# Side-chain replacements in a minibinder against a nitrogen regulatory protein

## The starting design

The starting design was a helical, 93-residue minibinder that laid its second and fourth helices against a nitrogen regulatory protein from Hyphomicrobiales. All structures and binding outcomes here were computed, and none was measured.

Target sequence: MTDISQLIAPDAVLAGLKAMSKEQCLDLLARHAAAATGVASDVIATALKRREALGSTGIGNGIAMPHAPIDGLIAPFGLLACLAKPLPFDAVDGEPVDILCLILTPEAGQGQHLNALACVARRLQRPEIREAIRRARHPQDVHAALCES

Starting binder sequence: QNFIEELFEKIRKIFKQVQPPNLFENLIFILVKDFDPSDYSKKEIDEFAEALEELFEEFLEKKFKKQGGEMKDYDEGFDFIKELLEEIKEENQ

Predicted structure:
């Protein structure tokens, strides 16, 4: 899957999300993903925290990409979240995170997993895209900044 | 050339610290964040890819014997990394 708009639906965008800790942030993302996918929130949260414990998914420039394979998921699912305030996330550049892209994948298919991660990460590492996302006032504008040229 | 050396140092740290499920994820994030293809010729990118393949083969030889992971996961991950580097090389066309 190389089309970000197929990974992240227009209604899978959260603006102004409030989180006080990395753990709470992952729980909030899991709750929203559960509502969209039908997978239990605690299953998603446990998987995200297990992956995060192996090393932060904060990739730098204010971006984190929490991700995990999820048993029972039938298609990749993505969710873009903008935090109301930057959050310490142990990112590789030591900077707090304000843009998160959650990616959940079916357990089978490492290729789908890596492709989704690379596709979104390449987009978000472009400074003009990050600036457009941060300036956007509505979820639809955030989605457009990520998914449209 | 100091940038290439710094990049390989980051990659070596990942090989030492991270197990296969996360290995390729971290490698993608490093390449996407730190590797600016506009700074390099196609020949330099080819040289980097060759050096990375050699480092990866050495890593597999040591880790695979000790941990017994599935070869398929390593093959798919490495194939993806080679494909990503080829896409980076072709950006100037």
């Amino acid at each position: 899957m190389t089309d970000i708009s197929q990974l992240i639906a227009p209604d899978a965008v959260l603006a102004g999300l409030k989180a006080m800790s990395k753990e709470q942030c992952l729980d909030l993302l899991a709750r929203h993903a559960a509502a969209a996918t039908g997978v239990a929130s605690d299953v998603i949260a446990t998987a995200l925290k297990r992956r995060e414990a192996l090393g932060s998914t904060g990739i730098g420039n204010g971006i984190a990409m929490p991700h995990a394979p999820i048993d029972g998921l039938i298609a990749p699912f993505g969710l873009l979240a903008c935090l109301a305030k930057p959050l310490p996330f142990d990112a590789v550049d030591g900077e707090p995170v304000d843009i998160l892209c959650l990616i959940l994948t079916p357990e089978a298919g490492q290729g789908q997993h890596l492709n989704a991660l690379a596709c979104v990460a390449r987009r978000l590492q472009r400074p003009e895209i990050r600036e457009a996302i941060r300036r956007a006032r509505h979820p639809q504008d955030v989605h457009a900044a990520l998914c449209e040229s | 050339q100091n940038f290439i050396e710094e990049l390989f140092e980051k990659i070596r740290k990942i090989f030492k610290q991270v197990q296969p499920p996360n290995l390729f994820e971290n490698l993608i994030f490093i390449l996407v964040k730190d590797f600016d293809p506009s700074d390099y010729s196609k020949k330099e990118i080819d040289e980097f890819a060759e050096a990375l393949e050699e480092l990866f083969e050495e890593f597999l030889e040591k880790k695979f014997k000790k941990q017994g992971g599935e070869m398929k996961d390593y093959d798919e991950g490495f194939d993806f990394i080679k494909e990503l580097l080829e896409e980076i090389k072709e950006e100037n066309q």

The binder's Phe24, Ile28, Phe29 and Val32, on helix 2, and Phe80, on helix 4, covered a largely nonpolar target surface including Ile59, Leu114, Leu117, Ala118 and Ala121. At its edges, binder Glu25 paired with target Arg51, and binder Glu87 and Glu91 with target Arg122. Each mutant was built from and compared with the best design so far, called the parent.

## Valine 32 to leucine, phenylalanine 80 to glutamine

Binder Val32, which lay against target Ala121, Arg122 and Gln125, became leucine, and Phe80, which covered target Leu114, Asn115 and Ala118, became glutamine. The mutant was predicted to stick less well than the parent and was dropped. It could not be placed reliably, leaving crowding by leucine and loss of the aromatic ring as possible causes.

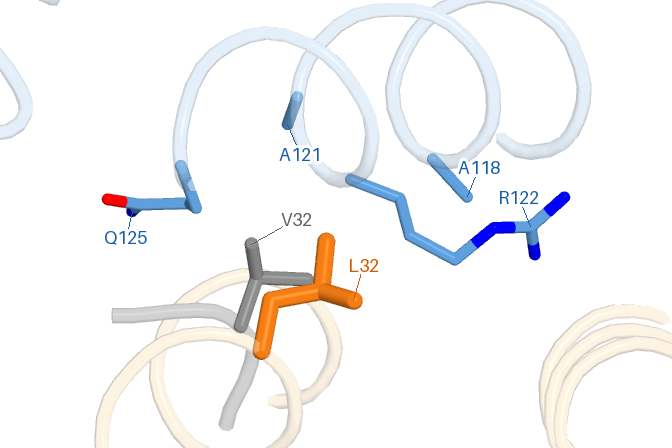
Valine 32 to leucine, with the old side chain gray, the new one orange, and target Ala118, Ala121, Arg122 and Gln125 blue. Only one of the repeated predictions is pictured each time, with dashes for its possible hydrogen bonds; the text counts only contacts that most of the models share.

## Phenylalanine 24 to tyrosine, phenylalanine 29 to glutamine

Tyrosine replaced binder Phe24, which touched target Leu114, and glutamine replaced Phe29, which sat among target Ile59, His67, Leu117 and Ala121. There was reason to expect weaker binding, so the parent stayed. No dependable complex emerged, though a polar amide plausibly suited the greasy surroundings of position 29 poorly.

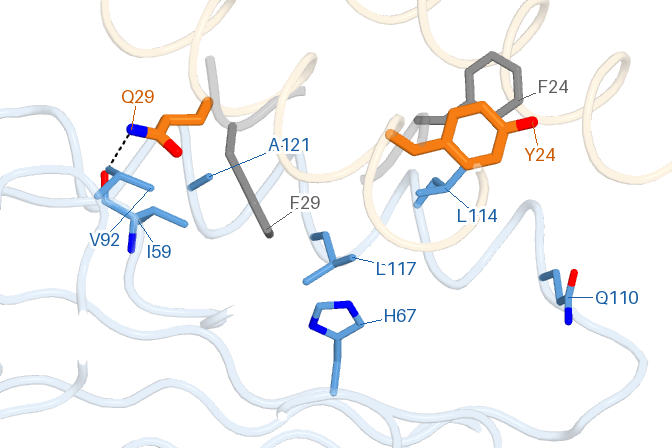
Phenylalanine 24 to tyrosine and phenylalanine 29 to glutamine, near target Ile59, His67, Leu114 and Leu117.

## Lysine 16 to glutamate, proline 21 to aspartate

Binder Lys16, in helix 1, became glutamate, and loop residue Pro21 became aspartate; neither had touched the target steadily. Introducing the pair raised the predicted affinity, and the mutant became the parent. The new residues also lacked steady contacts, leaving the gain unexplained, although added negative charge may have complemented the site's arginines from a distance.

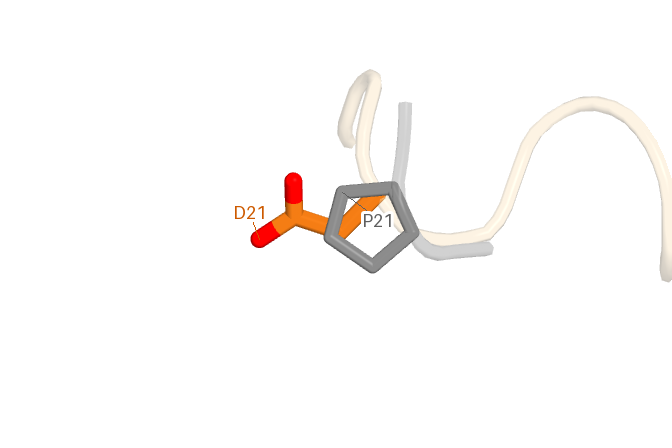
Proline 21 to aspartate, with no target residue near enough to draw.

## Leucine 84 to methionine, glutamate 91 to proline

Binder Leu84, which grazed target Ala118 and Arg122, became methionine, and Glu91, salt-bridged to that arginine, became proline. This mutant bound worse in the model and was discarded. Methionine made the same glancing contacts, while proline made no lasting one. The lost charge pair, or proline's disturbance of the helix, may have been responsible.

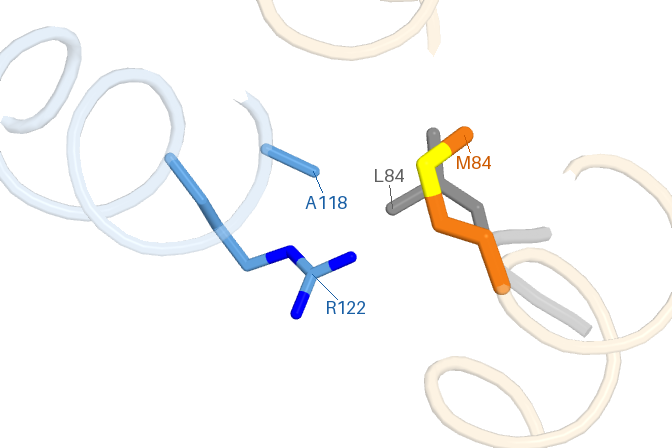
Leucine 84 to methionine, beside target Ala118 and Arg122.

## Phenylalanine 29 to tryptophan

Tryptophan replaced binder Phe29, which nestled among target Ile59, Met65, His67, Leu117 and Ala121. The replacement was computed to be affinity-lowering and was not kept. Tryptophan lost the contact with target His67 but held the others, suggesting that its larger ring fitted the pocket less well.

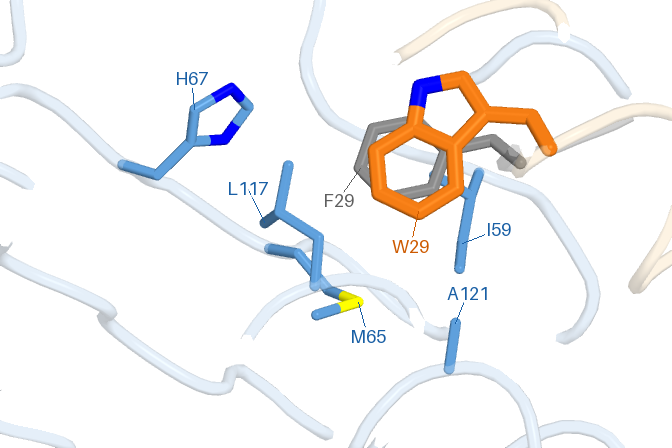
Phenylalanine 29 to tryptophan, among target Ile59, Met65, His67, Leu117 and Ala121.

## Phenylalanine 29 to proline, phenylalanine 80 to asparagine

Binder Phe29, in that same pocket, became proline, and Phe80, over target Leu114, Asn115 and Ala118, became asparagine. On this prediction binding would be far weaker, and the parent stood. The mutant had no trustworthy bound arrangement. Removing both rings probably stripped away much nonpolar packing, and proline may also have distorted helix 2.

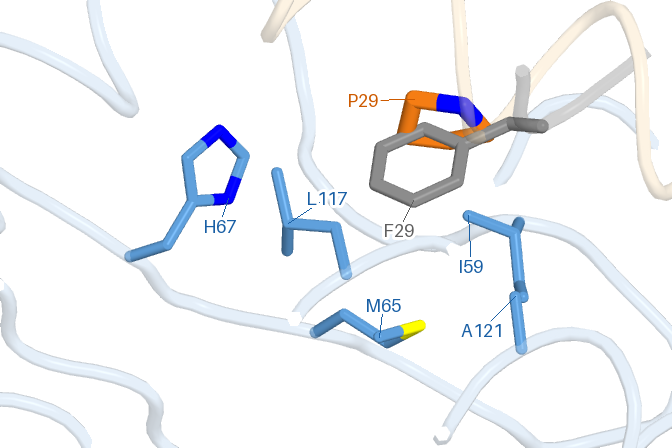
Phenylalanine 29 to proline, among target Ile59, Met65, His67, Leu117 and Ala121.

## Phenylalanine 24 to methionine, glutamate 25 to serine

Binder Phe24, against target Leu114, became methionine, and binder Glu25 became serine. The glutamate had paired with target Arg51, hydrogen-bonded to His67 and His113, and touched Leu117. The mutant was predicted to hold on less well than the parent and was set aside.

Methionine only brushed target Leu114, while serine hydrogen-bonded to target Arg51 and touched His67. New contacts from binder Gln19 and Asn22 to target Leu54 apparently could not offset the thinner packing and reduced polar network.

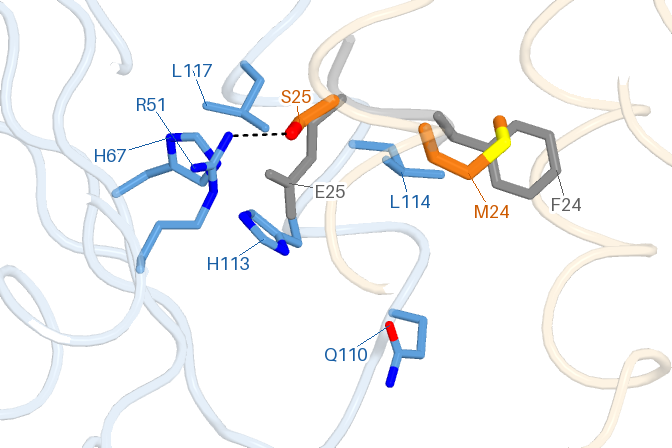
Phenylalanine 24 to methionine and glutamate 25 to serine, near target Arg51, His67, His113 and Leu114.

## Asparagine 22 to isoleucine, lysine 33 to arginine

Isoleucine replaced binder Asn22, a loop residue skimming target Arg51 and Leu54, and arginine replaced binder Lys33, which leaned from helix 2 onto target Gln125. Stronger binding was expected, and both replacements were carried forward.

Isoleucine settled against target Arg51 and Leu54, and arginine added a hydrogen bond to the backbone of target Ile59. Either gain might have outweighed binder Glu25's loss of contact with target His113 and Leu117.

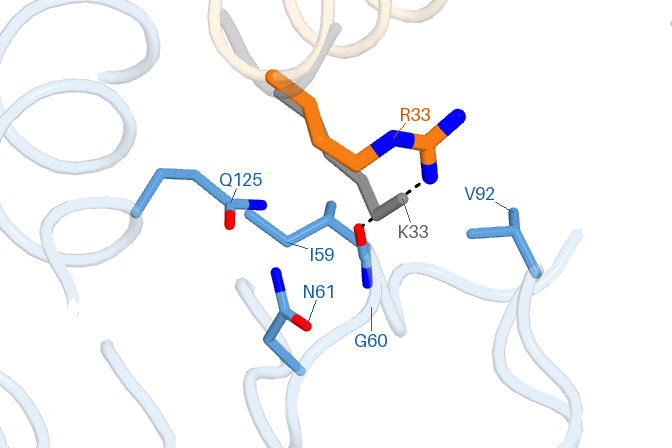
Lysine 33 to arginine, near target Ile59, Gly60 and Gln125.

## Leucine 84 to phenylalanine, glutamate 91 to glutamine

Binder Leu84, resting on target Arg122, became phenylalanine, and Glu91, paired with that arginine, became glutamine. Introducing them left the predicted affinity about level, and the parent stayed. Phenylalanine additionally reached target Ala118, and glutamine traded the salt bridge for a hydrogen bond. Elsewhere, binder Glu25 regained target Leu117, while binder Ile28 and Arg33 lost target Leu114 and Ile59, respectively. Gains and losses may have cancelled.

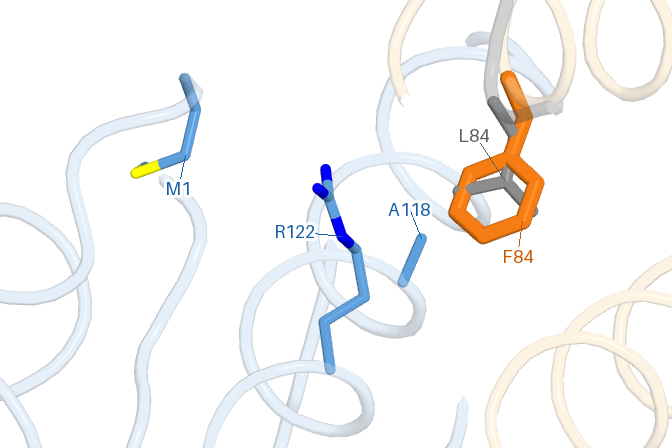
Leucine 84 to phenylalanine, near target Met1, Ala118 and Arg122.

## Isoleucine 22 to threonine, isoleucine 28 to glutamine

Binder Ile22, against target Arg51 and Leu54, became threonine, and Ile28, against target Leu114 and Ala118, became glutamine. The modelled mutant bound far worse and was dropped. Threonine kept the same partners, whereas glutamine left target Leu114 and hydrogen-bonded to the Ala118 backbone. Although binder Glu25 recovered target His113 and Leu117, burying polar groups in place of hydrocarbon probably cost more.

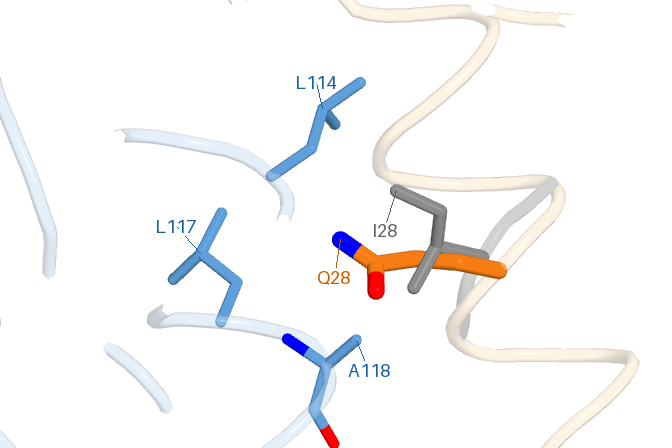
Isoleucine 28 to glutamine, beside target Leu114, Leu117 and Ala118.

## Isoleucine 22 to valine, leucine 84 to asparagine

Valine replaced binder Ile22, on target Arg51 and Leu54, and asparagine replaced binder Leu84, on target Arg122. The pair was computed to be strongly affinity-lowering and was not kept. Valine retained its partners, asparagine hydrogen-bonded to target Arg122, and binder Gln19 and Ile88 gained contacts with target Leu54 and Arg122, respectively. These contacts hardly explained so large a fall; reduced nonpolar bulk was one possibility.

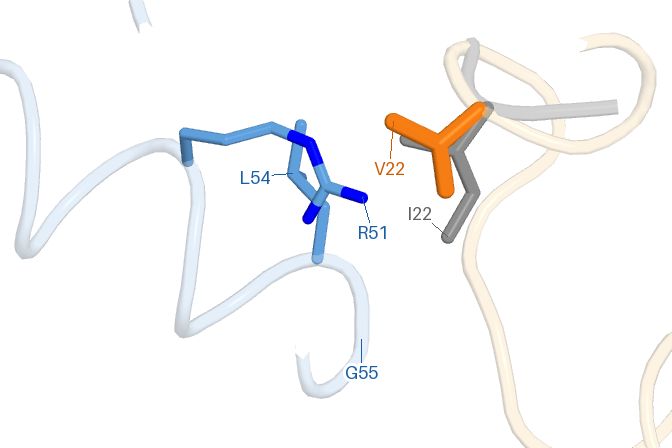
Isoleucine 22 to valine, beside target Arg51, Leu54 and Gly55.

## Phenylalanine 24 to tyrosine, isoleucine 28 to valine

Binder Phe24, touching target Leu114, became tyrosine, and Ile28, touching target Leu114 and Ala118, became valine. On this prediction binding would be little different, so the parent remained. Tyrosine kept target Leu114, and valine kept only Ala118. Tyrosine's apparent acceptability suggested that glutamine 29 had been the main liability in their earlier pairing.

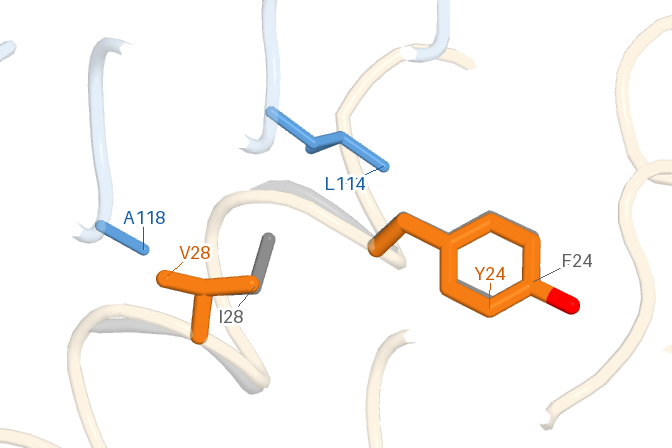
Phenylalanine 24 to tyrosine and isoleucine 28 to valine, beside target Leu114 and Ala118.

## Valine 32 to alanine

Alanine replaced binder Val32, which met target Ala121, Arg122 and Gln125. The mutant was predicted to stick better than the parent and succeeded it. Alanine still touched target Ala121 and Arg122, and its smaller size may have let the helices settle more comfortably.

Binder Glu25 regained target Leu117, binder Leu84 shifted to target Ala118, and binder Ile88 met target Arg122. Meanwhile, the binder's Arg33 lost its hydrogen bond and Glu87 its salt bridge.

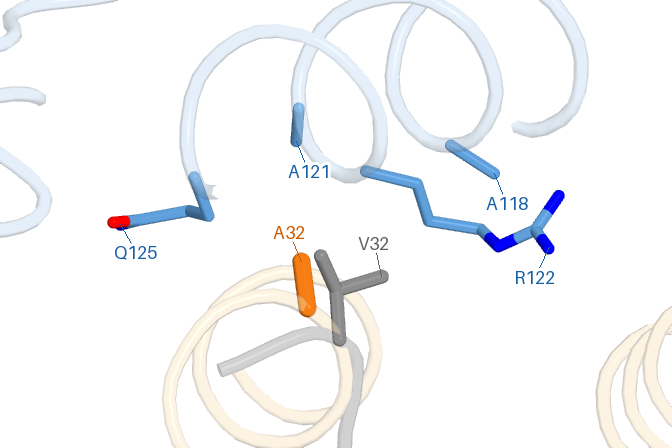
Valine 32 to alanine, near target Ala121, Arg122 and Gln125.

## Glutamine 19 to methionine, isoleucine 22 to tryptophan

Binder Gln19, a loop residue grazing target Leu54, became methionine, and Ile22, on target Arg51 and Leu54, became tryptophan. There was reason to expect much weaker binding, and the mutant was discarded. Its position on the target was uncertain, so crowding by tryptophan remained a conjecture.

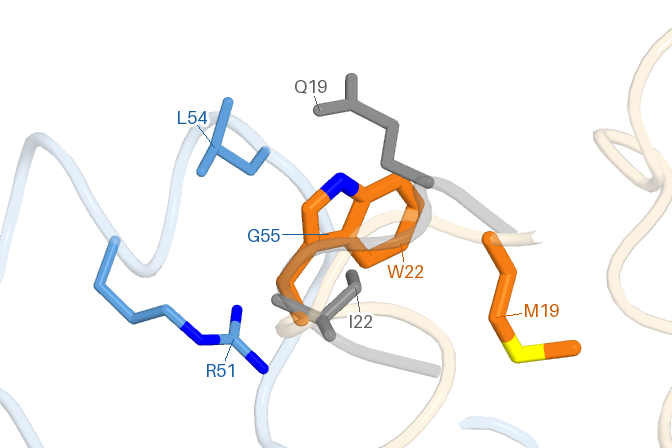
Glutamine 19 to methionine and isoleucine 22 to tryptophan, near target Arg51, Leu54 and Gly55.

## Phenylalanine 64 to tyrosine

Tyrosine replaced binder Phe64, a helix 3 residue without steady target contact. Introducing it roughly maintained the predicted affinity, and the parent stayed. The added hydroxyl presumably lay too far from the interface to matter.

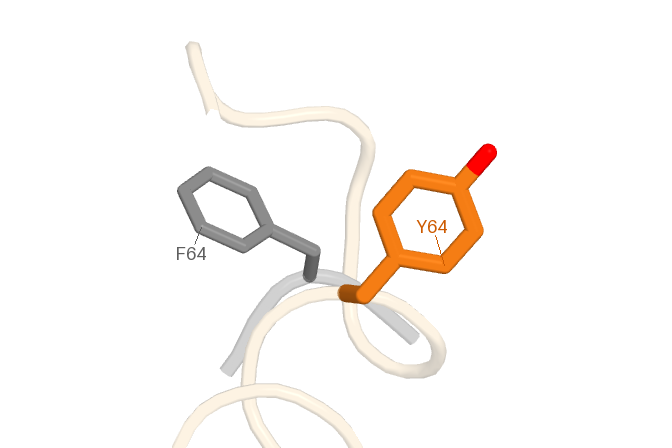
Phenylalanine 64 to tyrosine, with no target residue near enough to draw.

## Glutamine 1 to serine, proline 37 to glutamine

Binder Gln1 became serine and Pro37 became glutamine; neither loop residue had engaged the target consistently. This mutant bound better in the model and became the parent.

Gln37 hydrogen-bonded to the backbone of target Gln125 and lay against Arg126, while binder Asp36 gained a salt bridge with target Arg122. Binder Leu84 returned to that arginine as Ile88 left it. Since binder Ser1 made no lasting contact, position 37 was the likelier contributor, although it was not tested alone.

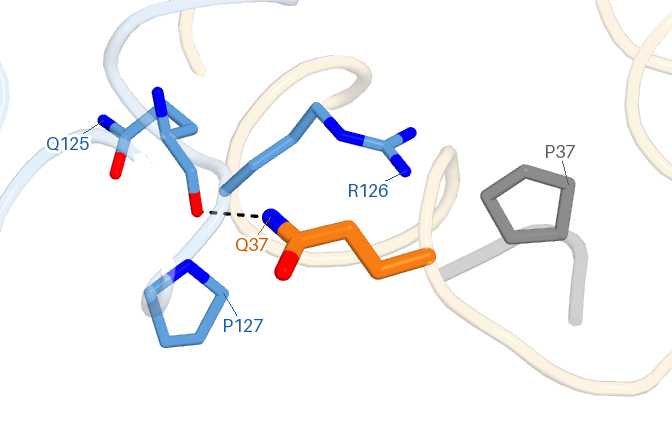
Proline 37 to glutamine, with the old binder laid onto the new pose, near target Gln125, Arg126 and Pro127.

## Glutamate 91 to aspartate

Aspartate replaced binder Glu91, a partner of target Arg122. The replacement was computed to be affinity-preserving and was not adopted. The salt bridge survived, suggesting that the flexible arginine could accommodate a shorter acid.

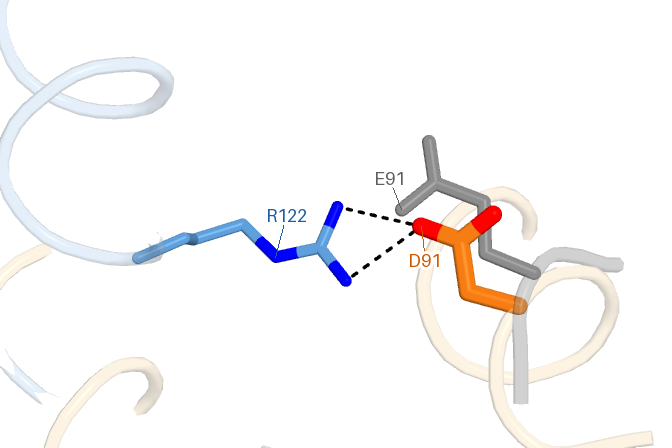
Glutamate 91 to aspartate, beside target Arg122.

## Glutamate 25 to aspartate, arginine 33 to lysine

Binder Glu25, which engaged target Arg51, His67, His113 and Leu117, became aspartate, and Arg33, on target Gln125, became lysine. On this prediction binding would be about the same, and the parent stood. Aspartate preserved the salt bridge and hydrogen bonds, and lysine touched target Gly60 and Gln125. Conserving each charge was apparently sufficient.

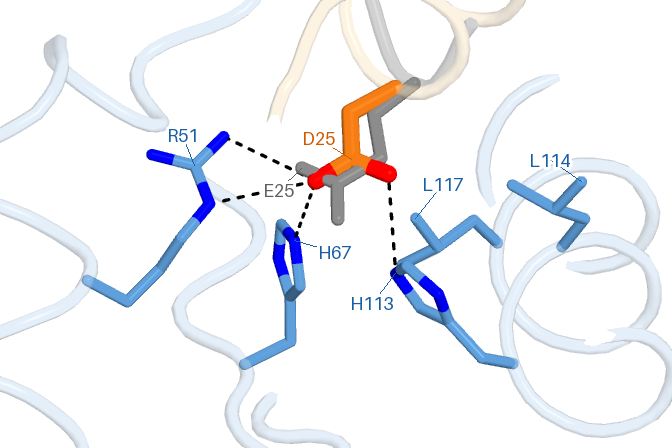
Glutamate 25 to aspartate, near target Arg51, His67, His113 and Leu117.

## The final design and the target's preferences

The best design combined glutamine 1 to serine, lysine 16 to glutamate, proline 21 to aspartate, asparagine 22 to isoleucine, valine 32 to alanine, lysine 33 to arginine and proline 37 to glutamine. It was predicted to bind far better than the starting design, with a confidently modelled interface.

Final binder sequence: SNFIEELFEKIRKIFEQVQPDILFENLIFILARDFDQSDYSKKEIDEFAEALEELFEEFLEKKFKKQGGEMKDYDEGFDFIKELLEEIKEENQ

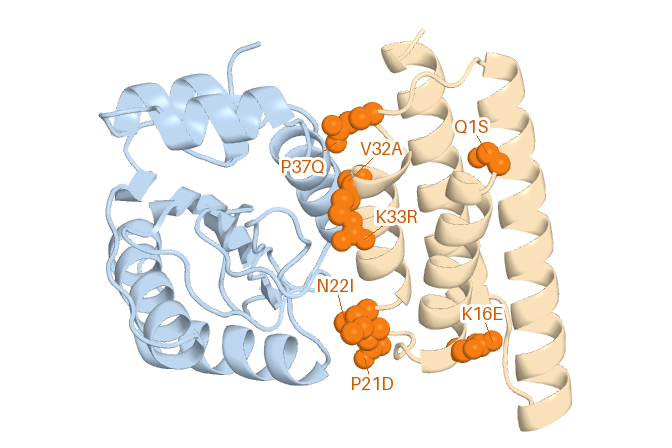
The final complex, with the target pale blue, the binder pale orange and side chains that differ from the start as orange spheres.

The predictions favored a nonpolar center on the binder: Phe29 in the pocket around target Ile59 and Leu117, with an aromatic ring at 24, isoleucine or valine at 28, and Phe80 covering target Leu114 and Ala118. They preferred a small alanine at 32, facing target Ala121, and isoleucine at 22, beside target Leu54.

Around the rim, they favored an acid at binder position 25 for target Arg51, His67 and His113. Target Arg122 was served by acids at 36, 87 and 91 and a nonpolar residue at 84, although glutamine at 91 was tolerated alongside phenylalanine 84. Glutamine suited position 37, and either arginine or lysine appeared acceptable at 33.

The predictions argued against tryptophan at 29 and, less certainly because the replacements came in pairs, against extra bulk at 22 or 32, serine at 25, proline in the contacting helices, and polar side chains at 28, 29, 80 or 84.